# Side-chain swaps in a nanobody against a CGCGG family RiPP protein

The target was a CGCGG family rSAM-modified RiPP protein, or possibly one domain of it: MSDTDTHDQTAEPITDEIHDNSWSANLEKPQYADDAELAVRDALVAIDHTTAGNHVNLVTHGDLGHPEEFLYDAIEREYGLDPEYVEQCGCGGHVTRVQVA

The starting nanobody, numbered sequentially rather than by an antibody scheme: QVQLVESGGGLVQAEGSLRLSCLVSGDIFSIYIMGWYRQAPGKQREFVARIISGGITRYADSVRGRFTISKDNSKKTLYLQMGSLQPEDTAVYYCRLLGRRFYWGQGTQVTVSS

Modelled complex:
């Protein structure tokens, strides 16, 4: 338990460039399947890197359950934005749309 | 183990200036998002400023033009330069680092008198 926490401290973020368009962030990669905290970290990174007037679709791994259980409160707290649940895709992932103001 | 220690708070008159510092100790300074948040009595903690990838800065509308966030990687220190302070800026100011996990400091009190 403690060993796993220490050597994952600096995992690469989902993006390091500004997205001046609407886009989809893939939070279904294997590293997210049992790590809601990392999924939340990268969801916030994705929103921060999306310019105003655009949206980002956050596609979270189905194994994390419905994103309202672990993600929406964080988004509302950080940005005052209202996440919109869109669908569960054929891959089993859940799609949430965040309109960046 | 990561520790964040804020300093530089205090009592200041309206229109005054303060510079807050957040010293990051431990093995880690590879932080992708660093920021300042504040919490006034009876209110929820709110975003003030953050640095994201490439050194790009983001500010809450209420502080844009008055506050400047910066960092010094060699000193492992995040700064918030606060100018044109107003009574509504009175709050406990928190440093936050977003690496793999959220890390918060204990906060430093800023009180702006009229």
């Amino acid at each position: 338990m403690s060993d796993t926490d220490t050597h994952d401290q600096t995992a690469e973020p989902i993006t390091d460039e500004i997205h001046d368009n609407s886009w989809s962030a893939n939070l279904e990669k294997p590293q997210y399947a049992d790590d809601a905290e990392l999924a939340v970290r990268d969801a916030l990174v994705a929103i921060d890197h999306t310019t105003a007037g655009n949206h980002v679709n956050l596609v979270t791994h189905g194994d994390l359950g419905h994103p309202e259980e672990f993600l929406y409160d964080a988004i509302e707290r950080e940005y005052g934005l209202d996440p919109e649940y869109v669908e569960q895709c054929g891959c089993g992932g859940h799609v949430t749309r965040v309109q960046v103001a | 183990q990561v520790q964040l220690v804020e300093s530089g708070g205090g009592l200041v008159q309206a229109e005054g200036s303060l510079r807050l510092s957040c010293l990051v100790s431990g093995d880690i300074f590879s932080i992708y998002i660093m920021g300042w948040y504040r919490q006034a009595p009876g209110k929820q903690r709110e975003f003030v400023a953050r640095i994201i990838s490439g050194g790009i800065t983001r500010y809450a509308d209420s502080v844009r033009g008055r506050f400047t966030i910066s960092k010094d990687n060699s000193k492992k220190t995040l700064y918030l330069q606060m100018g044109s302070l107003q009574p509504e800026d009175t709050a406990v100011y928190y440093c936050r680092l977003l690496g793999r996990r959220f890390y918060w400091g204990q906060g430093t009190q800023v009180t702006v008198s009229s």

All structures and binding effects described here are computed predictions, not experimental findings.

1. I33P+R96E+L98W improved the modelled interface greatly. In CDR3, L98 had rested against target R41 alone. The larger W98 lay along the target helix across R41, L44, V45 and D48, and its backbone hydrogen-bonded to R41. In CDR1, P33 only grazed target P13 and V45, where I33 had packed against V45 and D48, while E96 gave up the salt bridge from R96 to target E78. Binder R101 also gained a salt bridge to target D35. The broad tryptophan ring was a plausible source of the gain, though the swaps came together. All three were carried forward as the current lead.

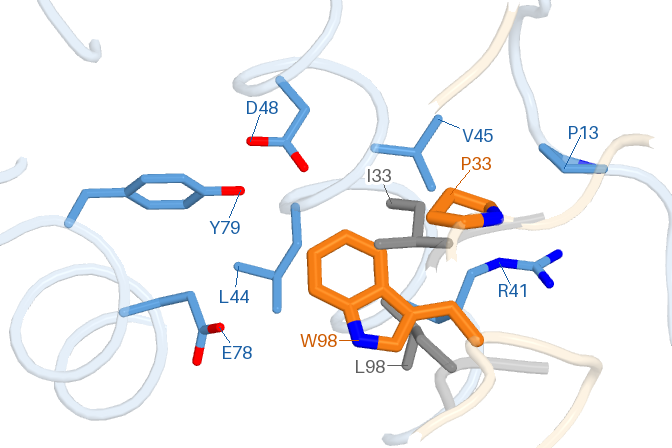
L98W and I33P near target P13, R41, L44, V45 and D48, with old side chains in gray, new ones in orange and target residues in blue. Dashes in these pictures mark polar contacts in a single prediction; the text follows the consensus of the predictions, so the two can differ.

2. R58G+W98L+G99D had a strongly negative predicted effect. In the current lead, R58 in CDR2 met target D48 through a salt bridge and a hydrogen bond to its backbone, and the backbone of binder G99 bonded to target R41. The variant removed the arginine, shrank W98 and added a side chain at 99. It found no reliable binding position, and any of these swaps could have been responsible.

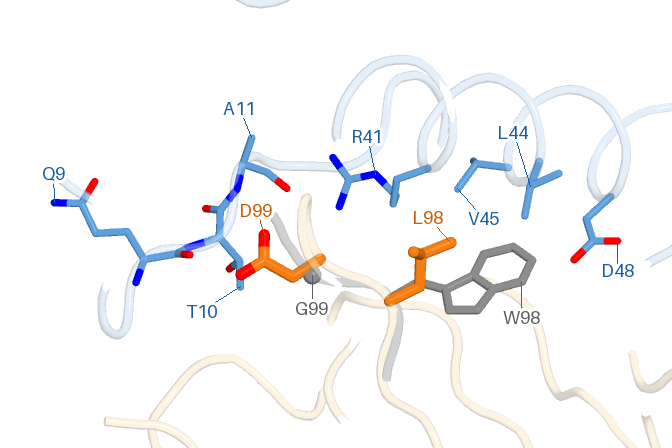
W98L and G99D overlaid on the current lead's pose, near target R41, L44, V45 and D48.

3. With W98V+G99P+R101Y, the modelled interface deteriorated sharply, leaving no trustworthy pose. R101 in CDR3 had formed salt bridges with target D35 and E37, which a neutral tyrosine could not reproduce. Valine was also too short to cover the same stretch of helix as W98, and proline constrained the loop. Their separate costs were unknown.

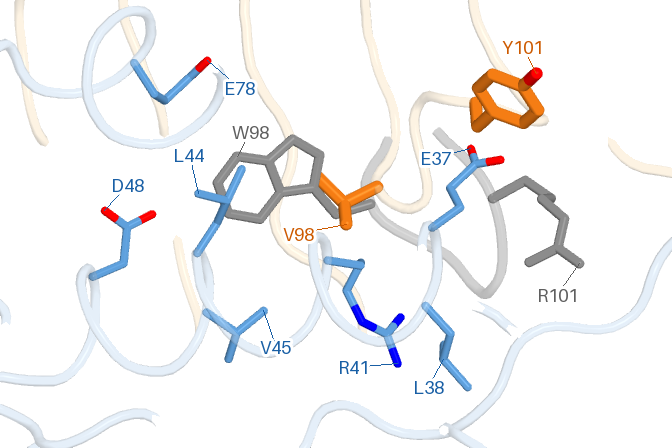
W98V and R101Y overlaid on the current lead's pose, near target E37, R41, L44 and V45.

4. The predicted effect of S53P was strongly negative. This CDR2 serine had nestled against target D16 and H49 and hydrogen-bonded to the histidine. Proline kept no stable contact with either, and new packing by binder I28 on target D8 and by binder R50 on target D48 did not compensate. A rigid residue with no hydrogen-bond donor probably suited this polar spot poorly.

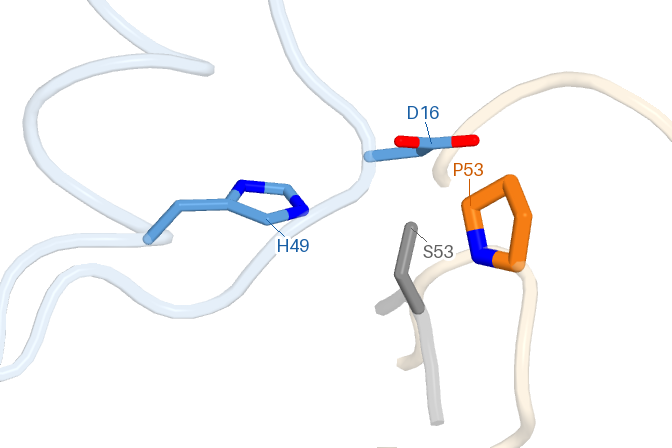
S53P beside target D16 and H49.

5. R58P caused a large deterioration of the modelled interface, and the nanobody could no longer be placed with confidence. Proline had neither the reach nor the charge that R58 used to engage target D48. It may also have distorted the binder's backbone, so the loss could not be assigned to charge alone.

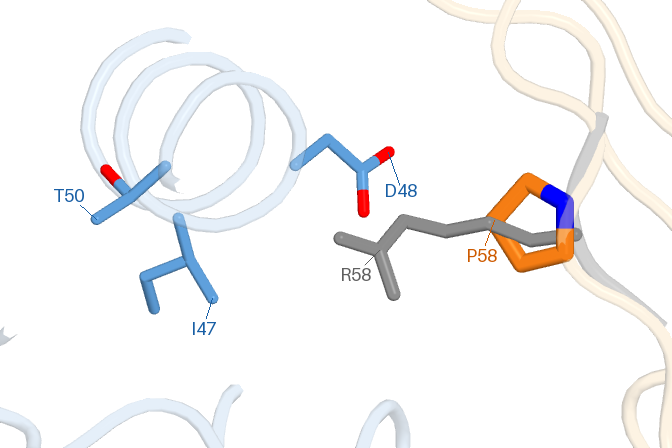
R58P overlaid on the current lead's pose, near target I47, D48 and T50.

6. W98F was strongly negative in the prediction, and no dependable pose emerged. Phenylalanine kept an aromatic ring at this CDR3 position, but a smaller one. Since this swap came alone, it suggested that aromatic character was not enough, and that covering target R41, L44, V45 and D48 called for the size and shape of tryptophan.

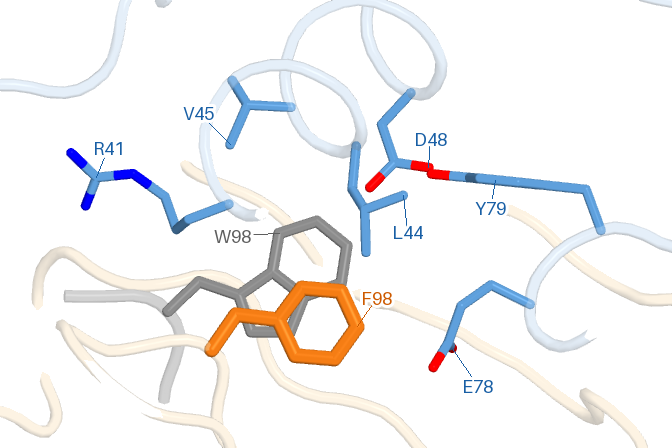
W98F with target R41, L44, V45 and D48.

7. Under G99P, the modelled interface deteriorated severely and lost its well-defined pose. G99 had contributed through a backbone hydrogen bond to target R41. Glycine allows backbone angles that proline forbids, so the swap probably kept CDR3 from taking the shape that presented this bond and the neighbouring W98.

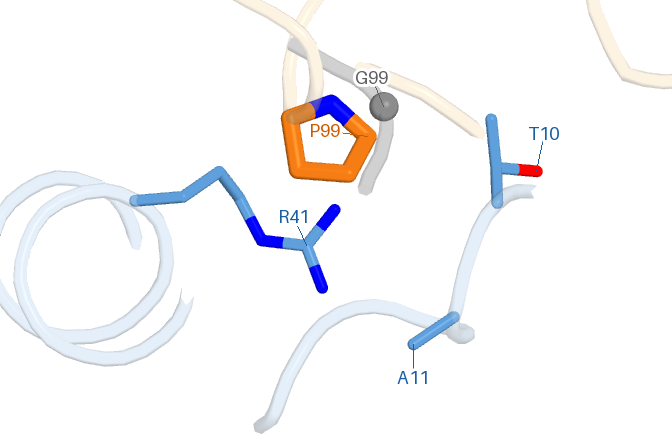
G99P overlaid on the current lead's pose, near target T10, A11 and R41.

8. I28V+R58W+Y103N had a large negative predicted effect, with no credible placement on the target. I28 in CDR1 and Y103 in CDR3 had only brushed target T10 and D8, respectively. Replacing R58 with a bulky, neutral ring removed the charge facing target D48. That was the most visible loss, although the other swaps could not be cleared.

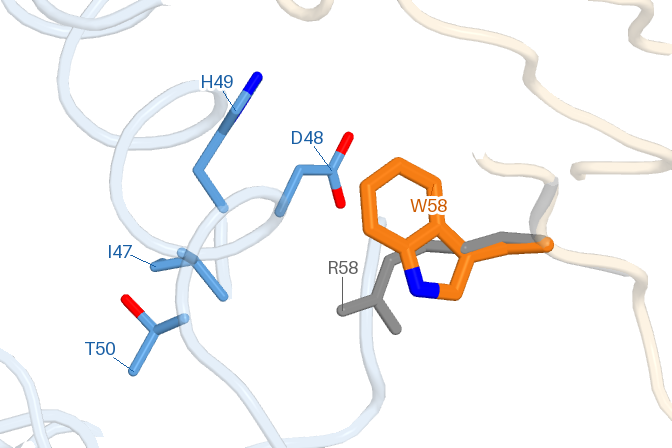
R58W overlaid on the current lead's pose, near target I47, D48 and H49.

9. For Y103K, the predicted effect was strongly negative and the binding position became uncertain. Tyrosine had made just a glancing contact with target D8, and lysine might have seemed a natural partner for that aspartate. The contacts did not explain the result. Perhaps the ring helped support CDR3 itself.

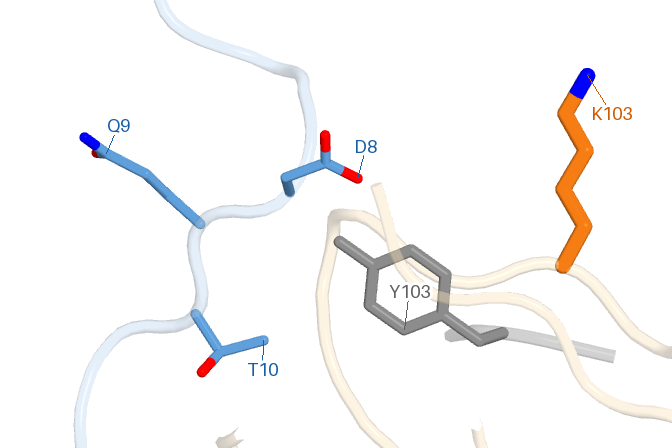
Y103K overlaid on the current lead's pose, near target D8, Q9 and T10.

10. R58K+W98L+G99N made the modelled interface deteriorate markedly. The nanobody settled in a different pose, where L98 lay against target I18 and N99 hydrogen-bonded to the backbone of target D48 and A52. K58 kept its positive charge but had no lasting partner. These new contacts apparently made a poor substitute for the hold of W98 and G99 around target R41.

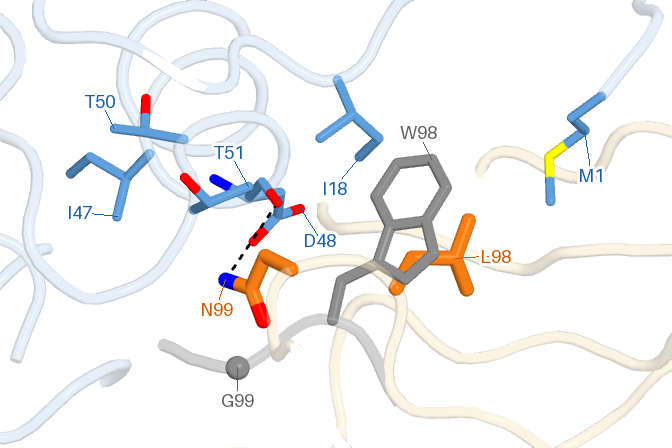
W98L and G99N, with the earlier binder overlaid on the new pose, near target I18, I47 and D48.

11. Y103R had a negative predicted effect, though a milder one than lysine at this position. Arginine made no persistent contact with the target, giving up the tyrosine's light touch on D8. Neither positive residue, then, had profited from the nearby acid.

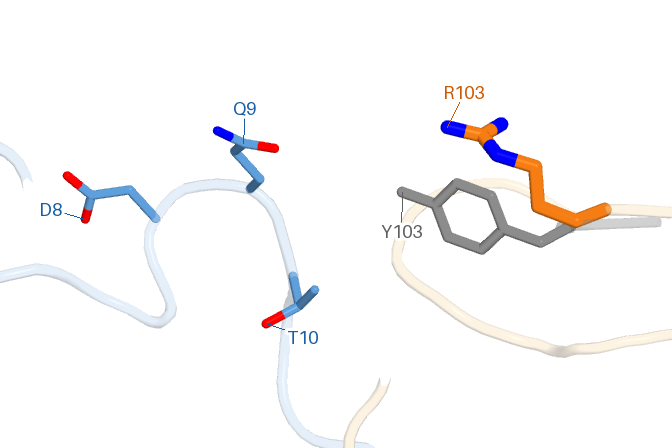
Y103R near target D8, Q9 and T10.

12. P33A+I52L+Y103K brought a steep deterioration of the modelled interface and no convincing pose. Alanine replaced a proline that skimmed target P13 and V45, and leucine changed the branching of I52, which had fitted against target D48 and H49 from CDR2. Because Y103K alone had been similarly damaging, the variant said little about the other two swaps.

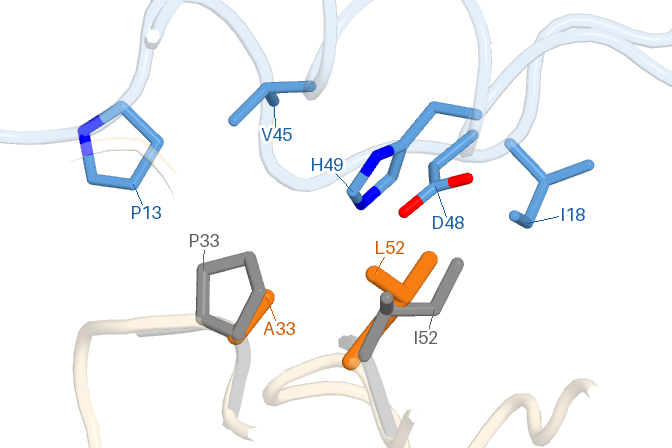
I52L and P33A overlaid on the current lead's pose, near target P13, V45, D48 and H49.

13. S53N left the modelled interface about as good as before, and the current lead kept its serine. Asparagine still sat against target D16 but lost the packing and hydrogen bond with H49. That bond therefore looked dispensable, which suggested that proline's earlier cost came more from its rigidity or from losing D16 as well.

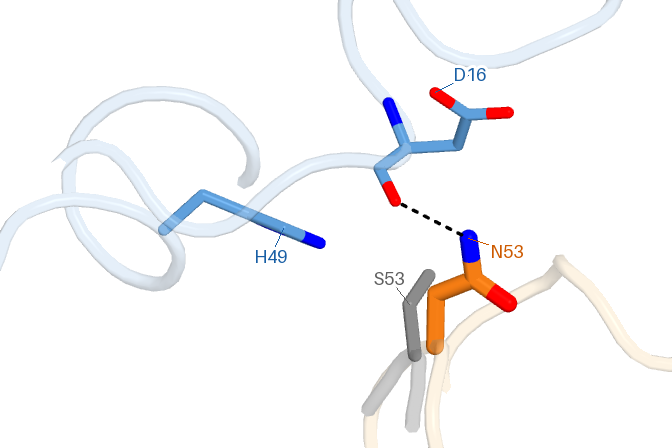
S53N beside target D16 and H49.

14. The predicted effect of Y32I was positive. In CDR1, tyrosine had leaned on target A11 and P13, whereas isoleucine touched only P13. Binder R58 lost some packing on target D48, but R100 in CDR3 gained packing on target Q9 and hydrogen bonds to the backbone of D8 and Q9. The smaller side chain may have let the target's N-terminal segment settle closer to CDR3. This variant became the current lead.

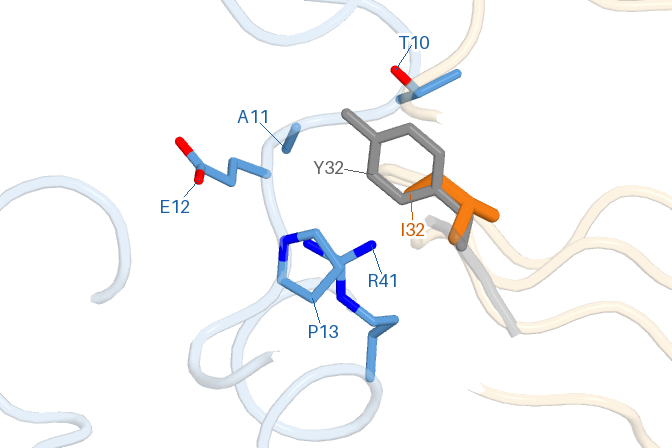
Y32I near target T10, A11, P13 and R41.

15. E96R+G99D+R100T was strongly negative in the prediction, with no reliable pose. R100 had lain against target D8, Q9, A11 and L38 and formed salt bridges with D8 and D35, a reach that short, neutral threonine could not match. G99D also replaced the flexible glycine by target R41, while E96R restored the starting arginine where glutamate had no stable contact. No single swap could be blamed.

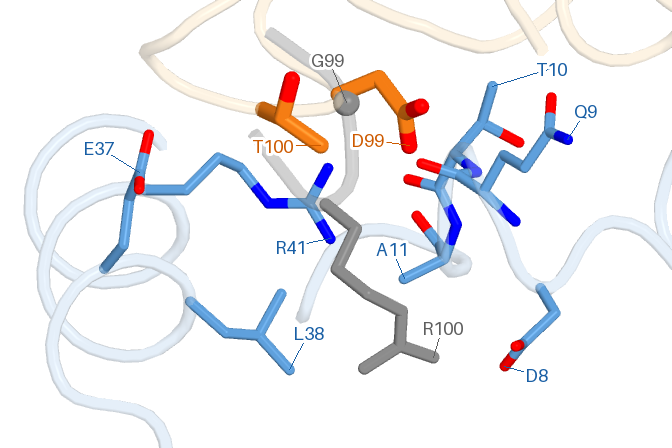
R100T and G99D overlaid on the current lead's pose, near target D8, Q9, A11, L38 and R41.

16. R50L made the modelled interface deteriorate drastically, and the pose was no longer well determined. From CDR2, R50 had formed salt bridges with both D48 and E78, linking separate target helices. Leucine offered a hydrophobic surface to those carboxylates, which probably left them without a needed counter-charge.

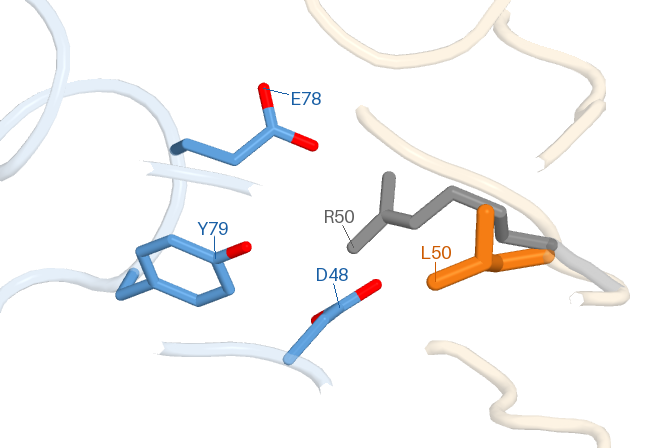
R50L overlaid on the current lead's pose, near target D48, E78 and Y79.

17. With D27A, the modelled interface improved. This CDR1 position stayed peripheral, with aspartate grazing target T10 and alanine grazing T6 and T10. Its neighbours changed more: binder I28 gained packing on target H7 and a backbone hydrogen bond to T10, and binder I31 moved onto T10. Binder I31 and I32 left target P13, and R100 lost its packing on target D8. Removing a negative charge may have eased CDR1's approach to the acidic N-terminal segment. The swap was carried into the current lead.

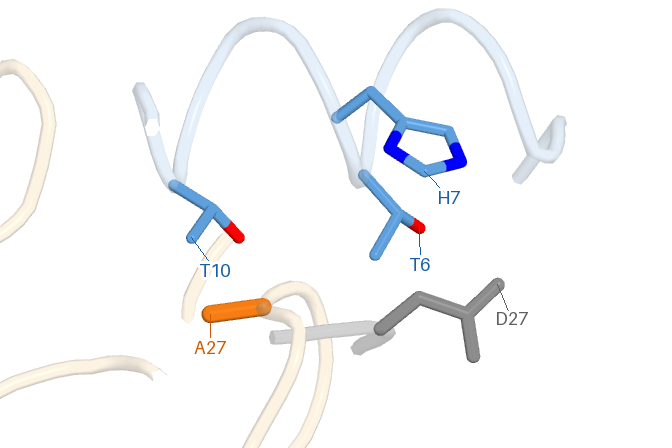
D27A near target T6, H7 and T10.

18. G26L+R58K+Y103L had a strongly negative predicted effect and yielded no dependable placement. By then, binder Y103 hydrogen-bonded to both the side chain and backbone of target Q9, which leucine's side chain could not do. Lysine may not have reproduced R58's bond to the backbone of target D48, and leucine added bulk in CDR1 where G26 had skimmed target M1, T6 and Q9. The effects could not be separated.

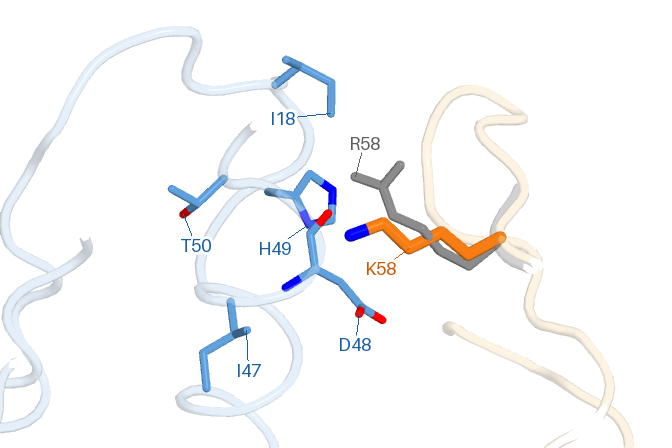
R58K overlaid on the current lead's pose, near target I47, D48 and H49.

19. R100Y led to a large deterioration of the modelled interface, without a trustworthy pose. Binder R100 had hydrogen-bonded to the target backbone from D8 to T10, rested on Q9 and A11, and formed a salt bridge with D35. Tyrosine kept the bulk but lacked the charge and flexibility, which probably let arginine tie these parts of the target together.

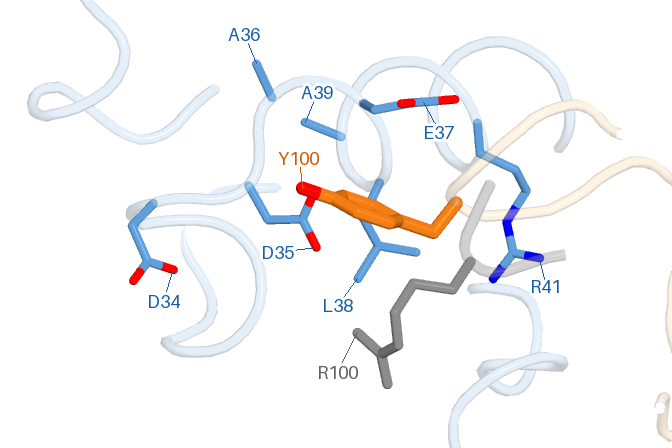
R100Y overlaid on the current lead's pose, near target D35, E37, L38 and R41.

The best design overall was variant 17, carrying D27A+Y32I+I33P+R96E+L98W. Its interface was confidently predicted and far better than that of the starting nanobody.

Its sequence was: QVQLVESGGGLVQAEGSLRLSCLVSGAIFSIIPMGWYRQAPGKQREFVARIISGGITRYADSVRGRFTISKDNSKKTLYLQMGSLQPEDTAVYYCELWGRRFYWGQGTQVTVSS

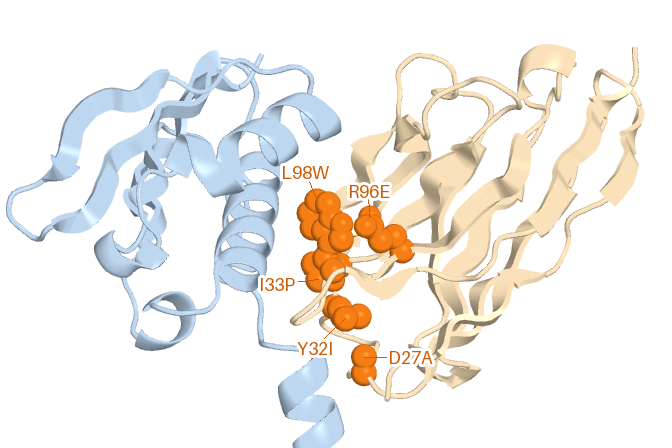
The whole final complex, with the target in pale blue, the binder in pale orange and side chains that differ from the start as orange spheres.

The predictions favored a binder with a broad aromatic side chain on the target helix at R41, L44, V45 and D48. Binder W98 filled that role, and even phenylalanine fell far short. Beside it, glycine at 99 supplied a backbone bond to target R41, while binder F102 covered target E37, V40, R41 and L44.

Around that core, the predictions favored arginines facing the target's acids: R50 for D48 and E78, R58 for D48, R100 for D35 and the N-terminal backbone, and R101 for D35 and E37. Single swaps supported the first three, while R101 was only changed in combination. Positive charge was not useful everywhere, as binder position 103 did better with tyrosine, which ultimately bonded to target Q9.

Near the target's N-terminal segment, the favored CDR1 had alanine in place of aspartate at 27 and isoleucine in place of tyrosine at 32, and both gains appeared to work through other binder residues. Position 53 accepted either serine or asparagine against target D16. The swaps to avoid, according to the predictions, were proline at 53, 58 or 99, a smaller side chain at 98, a basic residue at 103, and leucine at 50 or tyrosine at 100 in place of arginine.